The binder covers a largely helical surface of the putative damage-inducible protein DinB from Marinoscillum, where lysine and arginine side chains lie among small polar residues, beside a loop bearing exposed leucines. It is a minibinder of 73 residues. All structures and binding outcomes described here are computed predictions rather than measurements.

Target sequence: MNLREIIDQLNEVYDGEPWFGNSISTYLQEIEPELLSKHLGTGHSIGQIISHMIAWREYVIGKLTGLDLKIEVGGENDWESRQFEPADKTELYSKFKSTQKRLNSLLSEHTDELLGKTVPNHTITFEKLLCGIIQHDIYHLGQIYLLKSSK

Starting binder, the first baseline: QSIFYPFFGGDHGKNPELEEMFDEMAEEAEDTLDYLYDEALKEGDLELYEVAQDYQDIMMKFFARFGKFILSQ

The predicted pose of the binder on its target:
């Protein structure tokens, strides 16, 4: 997969017309704010999942630019512990959209040569990281849809 | 639309001058934020990147409060 194809998929999942259903942007605009606190059992809430998706997008931005945006797996910067309230919807939408703009801006300045490079302090390539963030978004979008639809 | 655009509910007829001011301010705030992020990312400047994140958080709180005020009129 070349860089153009990766960028196209990132945008398709975010605010395009993905084959599997609604884009991220559509979900974030249409979700009832009261659902942000919804969870199953001891699992993460919809708001916490959205925040987690944002955090990993920030991680990718950091790796693309050399910023030291470390995530402690299982820690507060991975999974926010706070309870999300209806008013927090605007924050989550804003932060998510902002990461998309920054990813587009950064990736537009690279060539396919990026994809073969090893991610700083990792053993994986940028191809795997960038495909991985797309997969991560889709995975969590499916979780959000299931939670939204559950009783 | 701007990342700072609040959820007014789509009805804009009640206070058009304040709504226009909100829209203009939100657009300018987004332009400023884009500039800060672009400079921080271009230079690899973590401190400036964190300044941009702080600016975004502050402006989100401001526009949420200003939007509520407009809707209360």
């Amino acid at each position: 997969m070349n860089l153009r194809e990766i960028i196209d998929q990132l945008n398709e999942v975010y605010d395009g017309e993905p084959w599997f259903g609604n884009s991220i942007s559509t979900y974030l605009q249409e979700i009832e704010p009261e659902l942000l606190s919804k969870h199953l059992g001891t699992g993460h809430s919809i708001g916490q999942i959205i925040s987690h998706m944002i955090a990993w997008r920030e991680y990718v931005i950091g790796k693309l630019t050399g910023l030291d945006l470390k995530i402690e797996v299982g820690g507060e910067n991975d999974w926010e512990s706070r309870q999300f309230e209806p008013a927090d919807k605007t924050e989550l939408y804003s932060k998510f959209k902002s990461t998309q703009k920054r990813l587009n801006s950064l990736l537009s300045e690279h060539t396919d040569e990026l994809l073969g490079k090893t991610v700083p302090n990792h053993t994986i390539t940028f191809e795997k990281l960038l495909c991985g963030i797309i997969q991560h978004d889709i995975y969590h979008l499916g979780q959000i849809y299931l939670l939204k639809s559950s009783k | 639309q701007s990342i700072f655009y609040p959820f007014f509910g789509g009805d804009h007829g009640k206070n058009p001058e304040l709504e226009e001011m909100f829209d203009e301010m939100a657009e300018e705030a987004e332009d400023t934020l884009d500039y800060l992020y672009d400079e921080a990312l271009k230079e690899g400047d973590l401190e400036l990147y964190e300044v941009a994140q702080d600016y975004q958080d502050i402006m989100m709180k401001f526009f949420a409060r200003f939007g509520k005020f407009i809707l209360s009129q």

## Design 1: Q56Y

Q56Y replaces a glutamine in binder helix 3 that hydrogen-bonds to target Ser94. With this edit, binding would probably be compromised. The variant cannot be placed reliably on the target; the ring may be too bulky to reproduce the amide's bond.

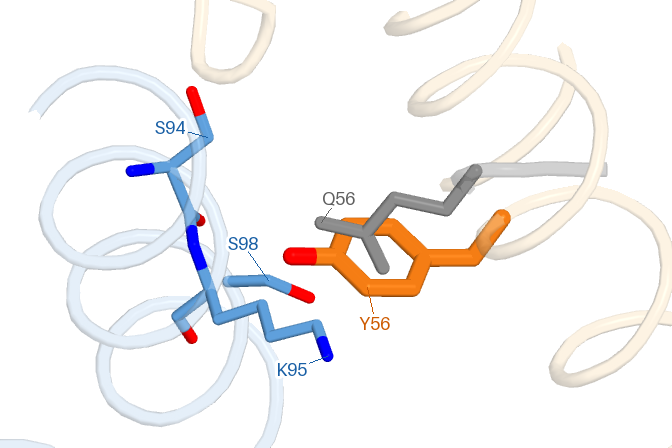
Q56Y beside target Ser94, Lys95 and Ser98, with the old side chain gray, the new one orange and target residues blue. Throughout, dashed lines are the polar contacts of just the one model drawn; the discussion ignores those that don't recur across predictions.

## Design 2: Y49F

Y49F removes the hydroxyl from Tyr49 in binder helix 3, which hydrogen-bonds to target Glu58 and Arg102 and rests against Leu67 and Leu69. The predicted effect is a looser hold. No dependable binding geometry emerges, but since the ring is retained, the hydroxyl's bonds appear to matter.

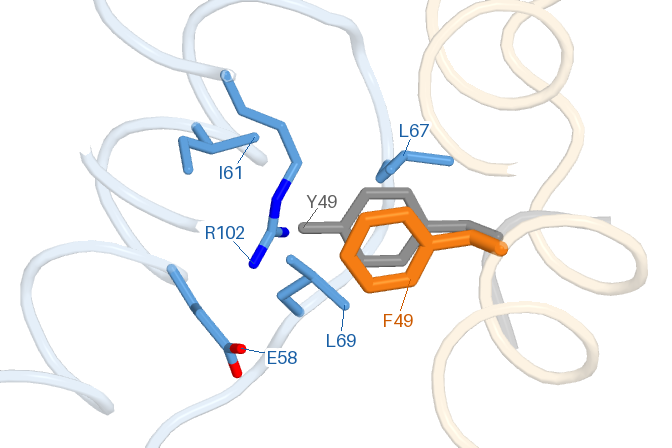
Y49F with target Glu58, Leu67, Leu69 and Arg102.

## Design 3: Y49L

Y49L offers the target's loop leucines an aliphatic partner in place of the same tyrosine. The result is expected to bind more loosely than the baseline. Its placement is uncertain, though hydrophobicity alone seems insufficient here.

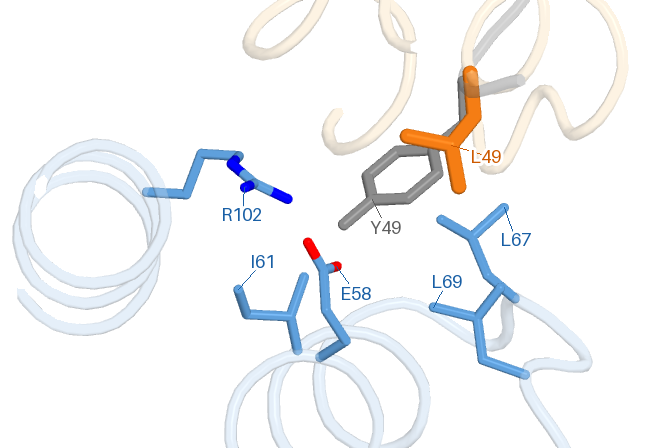
Y49L overlaid on the baseline pose, near target Leu67 and Leu69.

## Design 4: Y49M

Y49M exchanges that ring, with its polar and nonpolar contacts, for a flexible methionine. Predicted binding goes down. The complex is poorly defined, and flexibility presumably cannot replace the bonds to target Glu58 and Arg102.

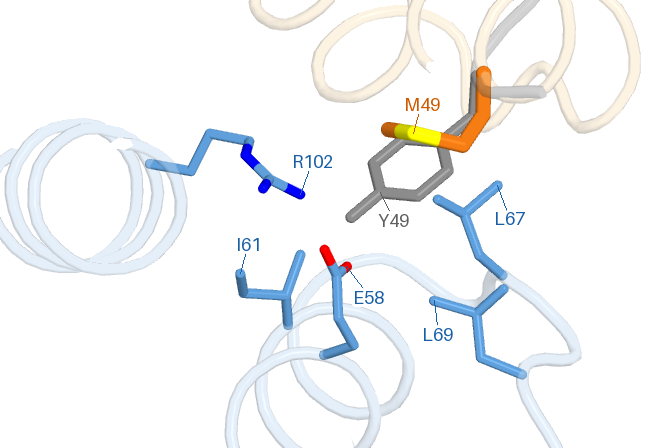
Y49M overlaid on the baseline pose, near target Glu58 and Arg102.

## Design 5: I3T+G44R

Ile3 in binder helix 1 lies against target Lys97 and makes a backbone hydrogen bond to Ser94, while the binder's loop residue Gly44 grazes target Leu67. With I3T+G44R, binding would probably suffer. There is no trustworthy structure to explain the loss, and the edits cannot be judged separately.

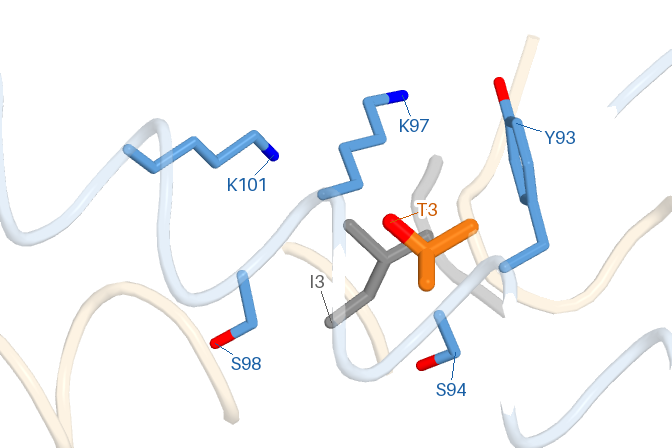
I3T with target Tyr93, Ser94 and Lys97.

## Design 6: A26Y

A26Y enlarges an alanine in binder helix 2 that has no persistent target contact. The modelled hold tightens, and this design becomes the baseline.

The tyrosine only brushes target Thr90 and Ser94, so the benefit may be indirect. Binder Glu30 gains a salt bridge to target Lys97, and binder Pro6 a backbone hydrogen bond to target Lys89. Meanwhile, binder Gln1 and Ile3 lose their contacts with target Lys97, and binder Gln56 trades its bond to target Ser94 for packing against Lys95.

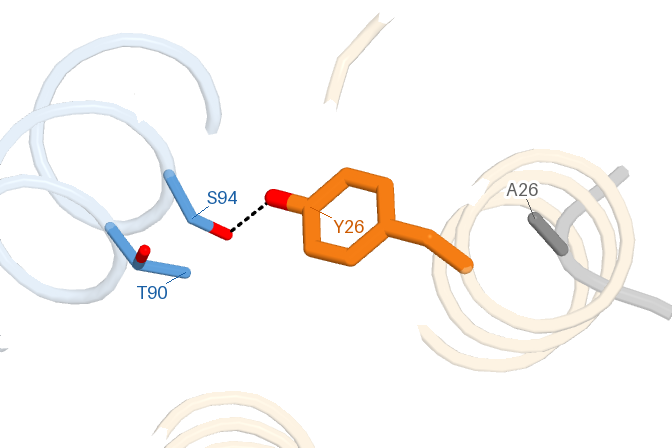
A26Y with target Thr90 and Ser94.

## Design 7: P6I

P6I replaces the helix 1 proline whose backbone bonds to target Lys89. The result is a tighter predicted binder, and the edit joins A26Y in the baseline. Ile6 keeps that bond and adds packing against target Gln29 and Tyr93, plausibly burying more nonpolar surface. Binder Gln56 also bonds to target Ser94 again, and binder Asp57 no longer sits close to the like charge of target Glu91.

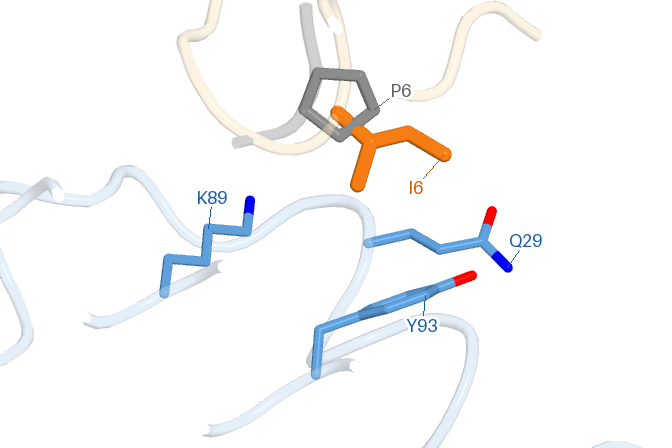
P6I with target Gln29, Lys89 and Tyr93.

## Design 8: F7N+M60H

Phe7 in binder helix 1 contacts target Thr90 and Tyr93, and Met60 in binder helix 3 lies across target Thr90, Glu91 and Ser94. With F7N+M60H, computed binding goes down.

The binder shifts: Asn7 finds no lasting partner, and Ile6 loses its packing and backbone bond. His60 contacts target Glu91 and bonds to Ser94, and helix 2 gains some contacts. These apparently fail to offset the loosening of helix 1, although neither edit is isolated.

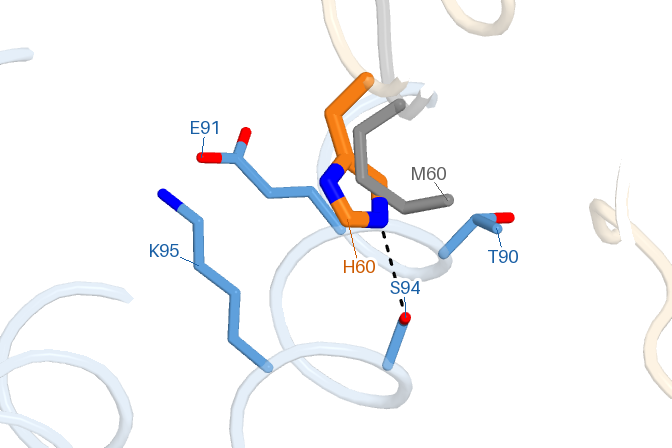
M60H with target Thr90, Glu91, Ser94 and Lys95.

## Design 9: Y49E+Q56S

In this baseline, binder Tyr49 contacts target Leu67 and bonds to Arg102, while binder Gln56 bonds to target Ser94 and leans on Lys95. Y49E+Q56S would probably compromise binding severely. No reliable arrangement is found; lost ring packing and serine's shorter reach could both contribute.

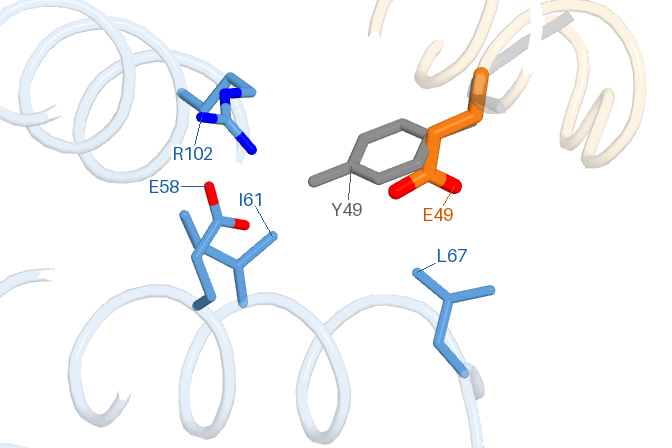
Y49E overlaid on the baseline pose, near target Glu58, Leu67 and Arg102.

## Design 10: Y37E

Y37E replaces a tyrosine in binder helix 2 that lies against target Arg102. The predicted hold is far looser. Yet Glu37 still contacts that arginine, forms a salt bridge with it and hydrogen-bonds to target Ser98. These contacts do not explain the loss; perhaps ion pairing cannot repay the removal of a broad ring and the desolvation of a carboxylate.

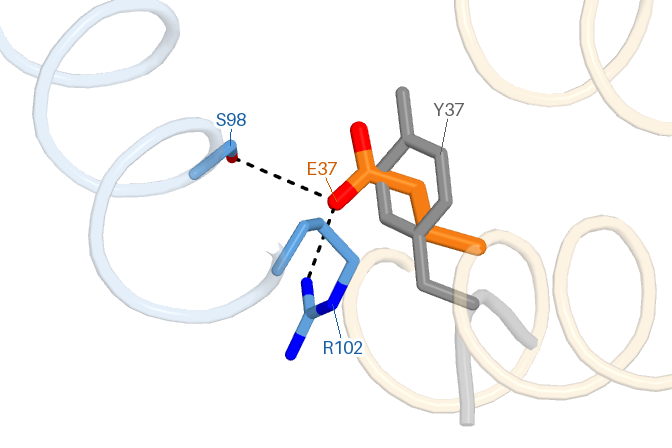
Y37E with target Ser98 and Arg102.

## Design 11: F7Y+M60H

F7Y+M60H alters the binder phenylalanine touching target Thr90 and Tyr93 and the methionine spanning target Thr90, Glu91 and Ser94. The design is expected to bind more loosely than the baseline.

Tyr7 preserves the ring's contacts, but His60 exchanges target Thr90 for Lys95. Target Ser94 loses its bonds to binder Gln56 and gains one to binder Tyr26. Both designs containing M60H fare worse, which casts suspicion on histidine without isolating it.

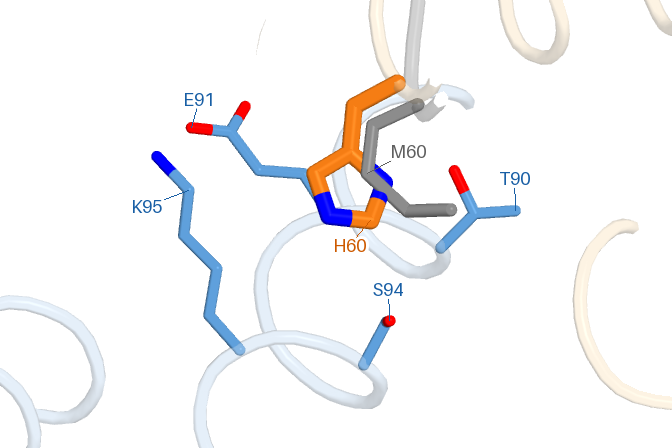
M60H beside target Thr90, Glu91, Ser94 and Lys95.

## Design 12: Y49E

Y49E alone removes the binder ring that contacts target Leu67 and Arg102. Predicted binding falls sharply, so a large loss does not require Q56S. The geometry is unresolved, but glutamate probably suits the leucines poorly and may be repelled by target Glu58.

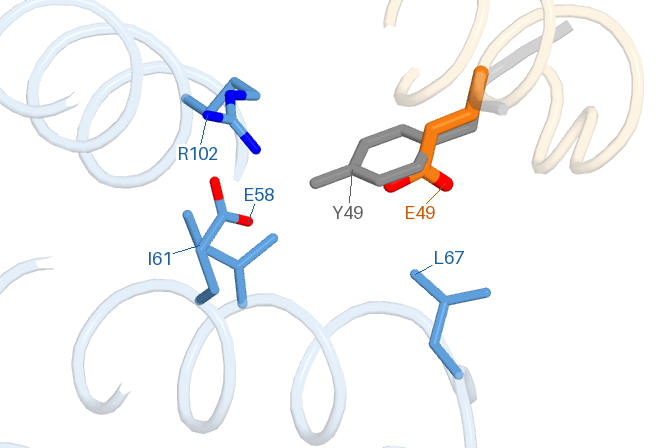
Y49E overlaid on the baseline pose, beside target Glu58, Ile61, Leu67 and Arg102.

## Design 13: Y49S

Y49S keeps a hydroxyl at the position that bonds to target Arg102, on a much shorter side chain. Binding would probably be greatly impaired. No well-defined complex results, and the hydroxyl likely needs the ring to carry it within reach of its partner.

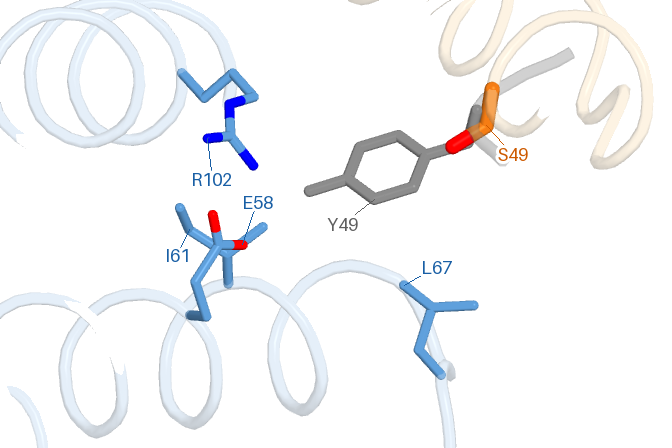
Y49S overlaid on the baseline pose, near target Leu67 and Arg102.

## Design 14: F7L+D11K

F7L+D11K changes binder Phe7, which rests on target Thr90 and Tyr93, and reverses the charge of binder Asp11, a loop residue without a steady partner. The modelled hold is far tighter, and both edits enter the baseline.

Leu7 keeps the old contacts and adds target Lys89, while Lys11 forms a salt bridge with target Glu34. Binder Met60 gains a backbone hydrogen bond to target Thr90, and binder Ala64 meets target Ala87, although binder Asp57 again approaches target Glu91. Better nonpolar fit and the new charge pair may both help, in unknown proportions.

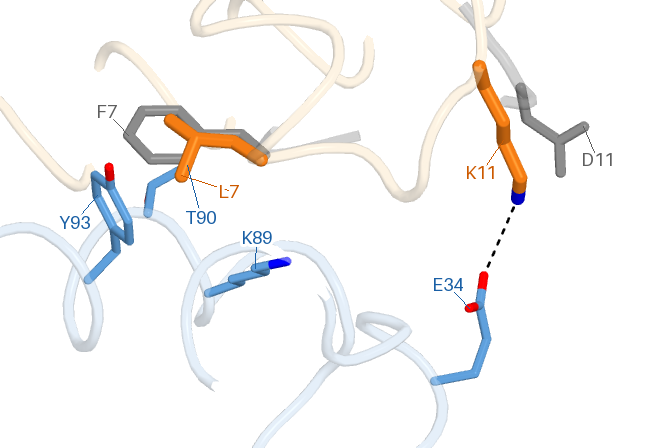
F7L+D11K with target Glu34, Lys89, Thr90 and Tyr93.

## Design 15: Y49D

Y49D replaces the binder tyrosine, which now bonds to target Glu58 and Arg102 and contacts Leu67 and Leu69. The result is a far looser predicted binder. Its position cannot be trusted, but like glutamate, aspartate would forfeit the ring and bring negative charge toward target Glu58.

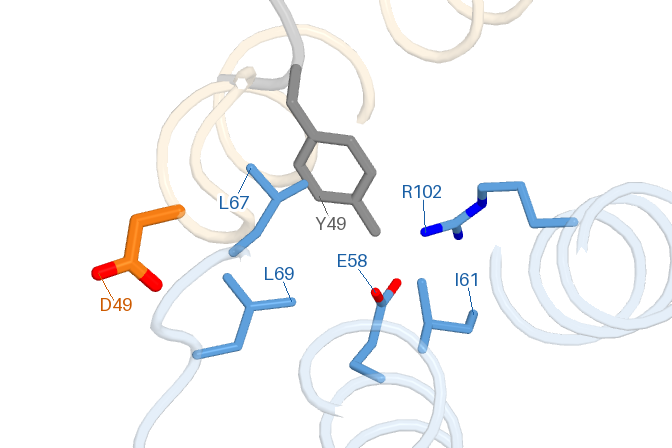
Y49D overlaid on the baseline pose, near target Glu58, Leu67, Leu69 and Arg102.

## Design 16: E30Y

E30Y removes the helix 2 carboxylate that pairs with target Lys97. Computed binding drops steeply. Tyr30 lies against target Lys97 and Ser98 and bonds to the latter's backbone, which apparently makes a poor substitute for the salt bridge.

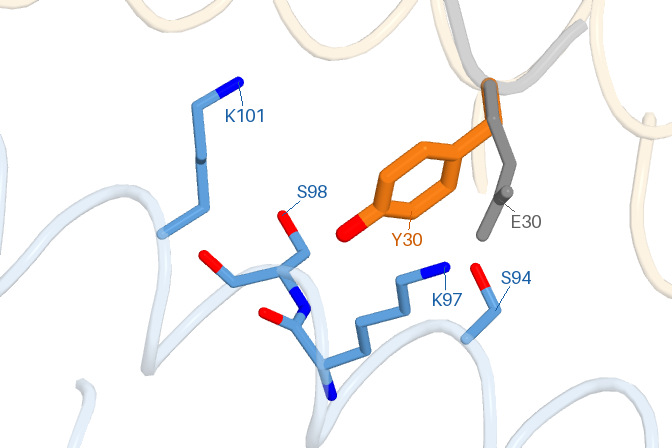
E30Y with target Lys97, Ser98 and Lys101.

## Design 17: F63L

F63L shrinks a residue in binder helix 3 that only skims target Thr90. Binding would probably be about the same, and the baseline is retained. Leu63 makes equally marginal contact, suggesting a peripheral position, despite small contact changes elsewhere.

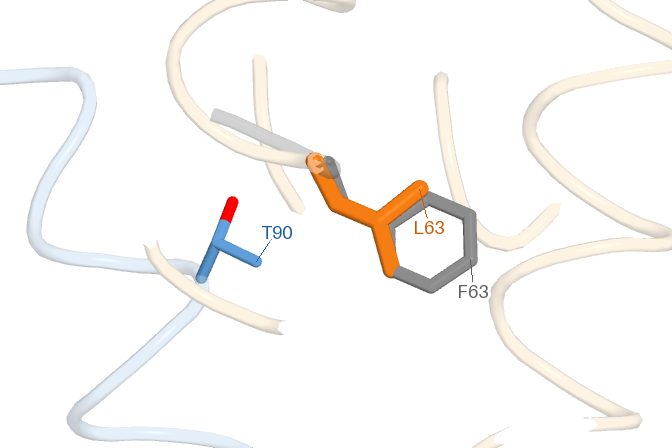
F63L with target Thr90.

## Design 18: D38S

D38S replaces a helix 2 aspartate in faint contact with target Ser105. The predicted hold is neither appreciably tighter nor looser, and the edit is not kept. Ser38 has no stable partner, so the original contact probably contributes little.

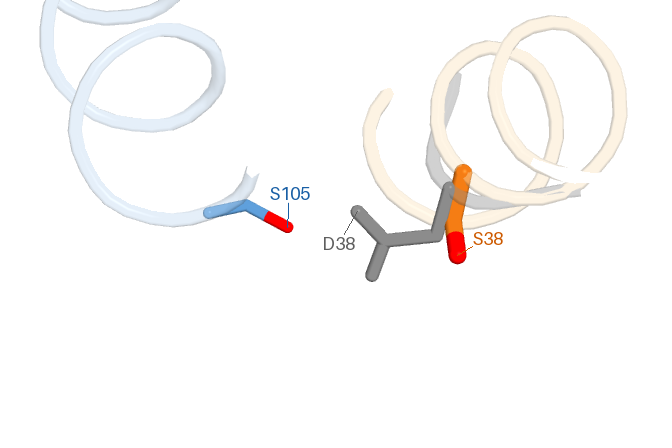
D38S with target Ser105.

## What the target favors

The best design overall is design 14, carrying P6I+F7L+D11K+A26Y. Its interface is modelled with confidence, and it is predicted to bind far better than the start.

Final sequence: QSIFYILFGGKHGKNPELEEMFDEMYEEAEDTLDYLYDEALKEGDLELYEVAQDYQDIMMKFFARFGKFILSQ

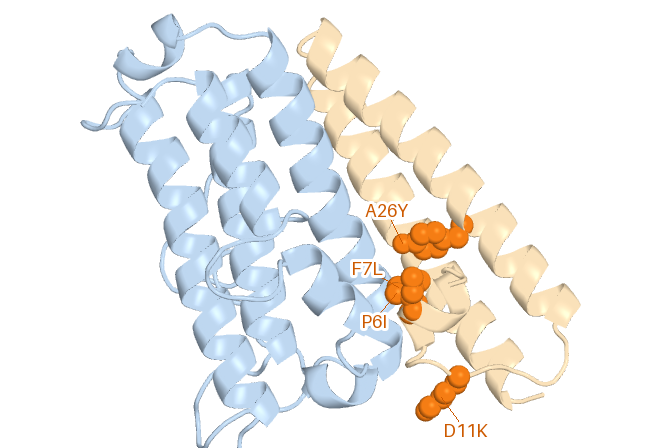
The final complex, with the target pale blue, the binder pale orange and side chains that differ from the start as orange spheres.

The predictions favor tyrosines at binder positions 37 and 49, around target Arg102. At 49, the ring meets the loop leucines while the hydroxyl can bond to target Glu58 and Arg102; every replacement tried, whether nonpolar, small or acidic, weakens predicted binding. Binder Leu41 and Leu46, never edited, extend this packing.

Along the target's lysines, the models favor acidic partners: binder Glu30 for target Lys97 and, on structural evidence alone, binder Asp34 and Asp57 for target Lys101 and Lys95. Around target Lys89, Thr90 and Tyr93, they favor aliphatic side chains at binder positions 6 and 7, the latter tested together with a lysine at 11 facing target Glu34. Near target Ser94, the preferred binder residues are a hydrogen-bonding Gln56, a flexible Met60 and Tyr26, while peripheral positions 38 and 63 tolerate the edits tried.

The predictions argue against trading either of the tyrosines at 37 and 49 for an acid merely because an arginine is nearby, against tyrosine at 30 or 56, and against combining histidine at 60 with asparagine or tyrosine at 7.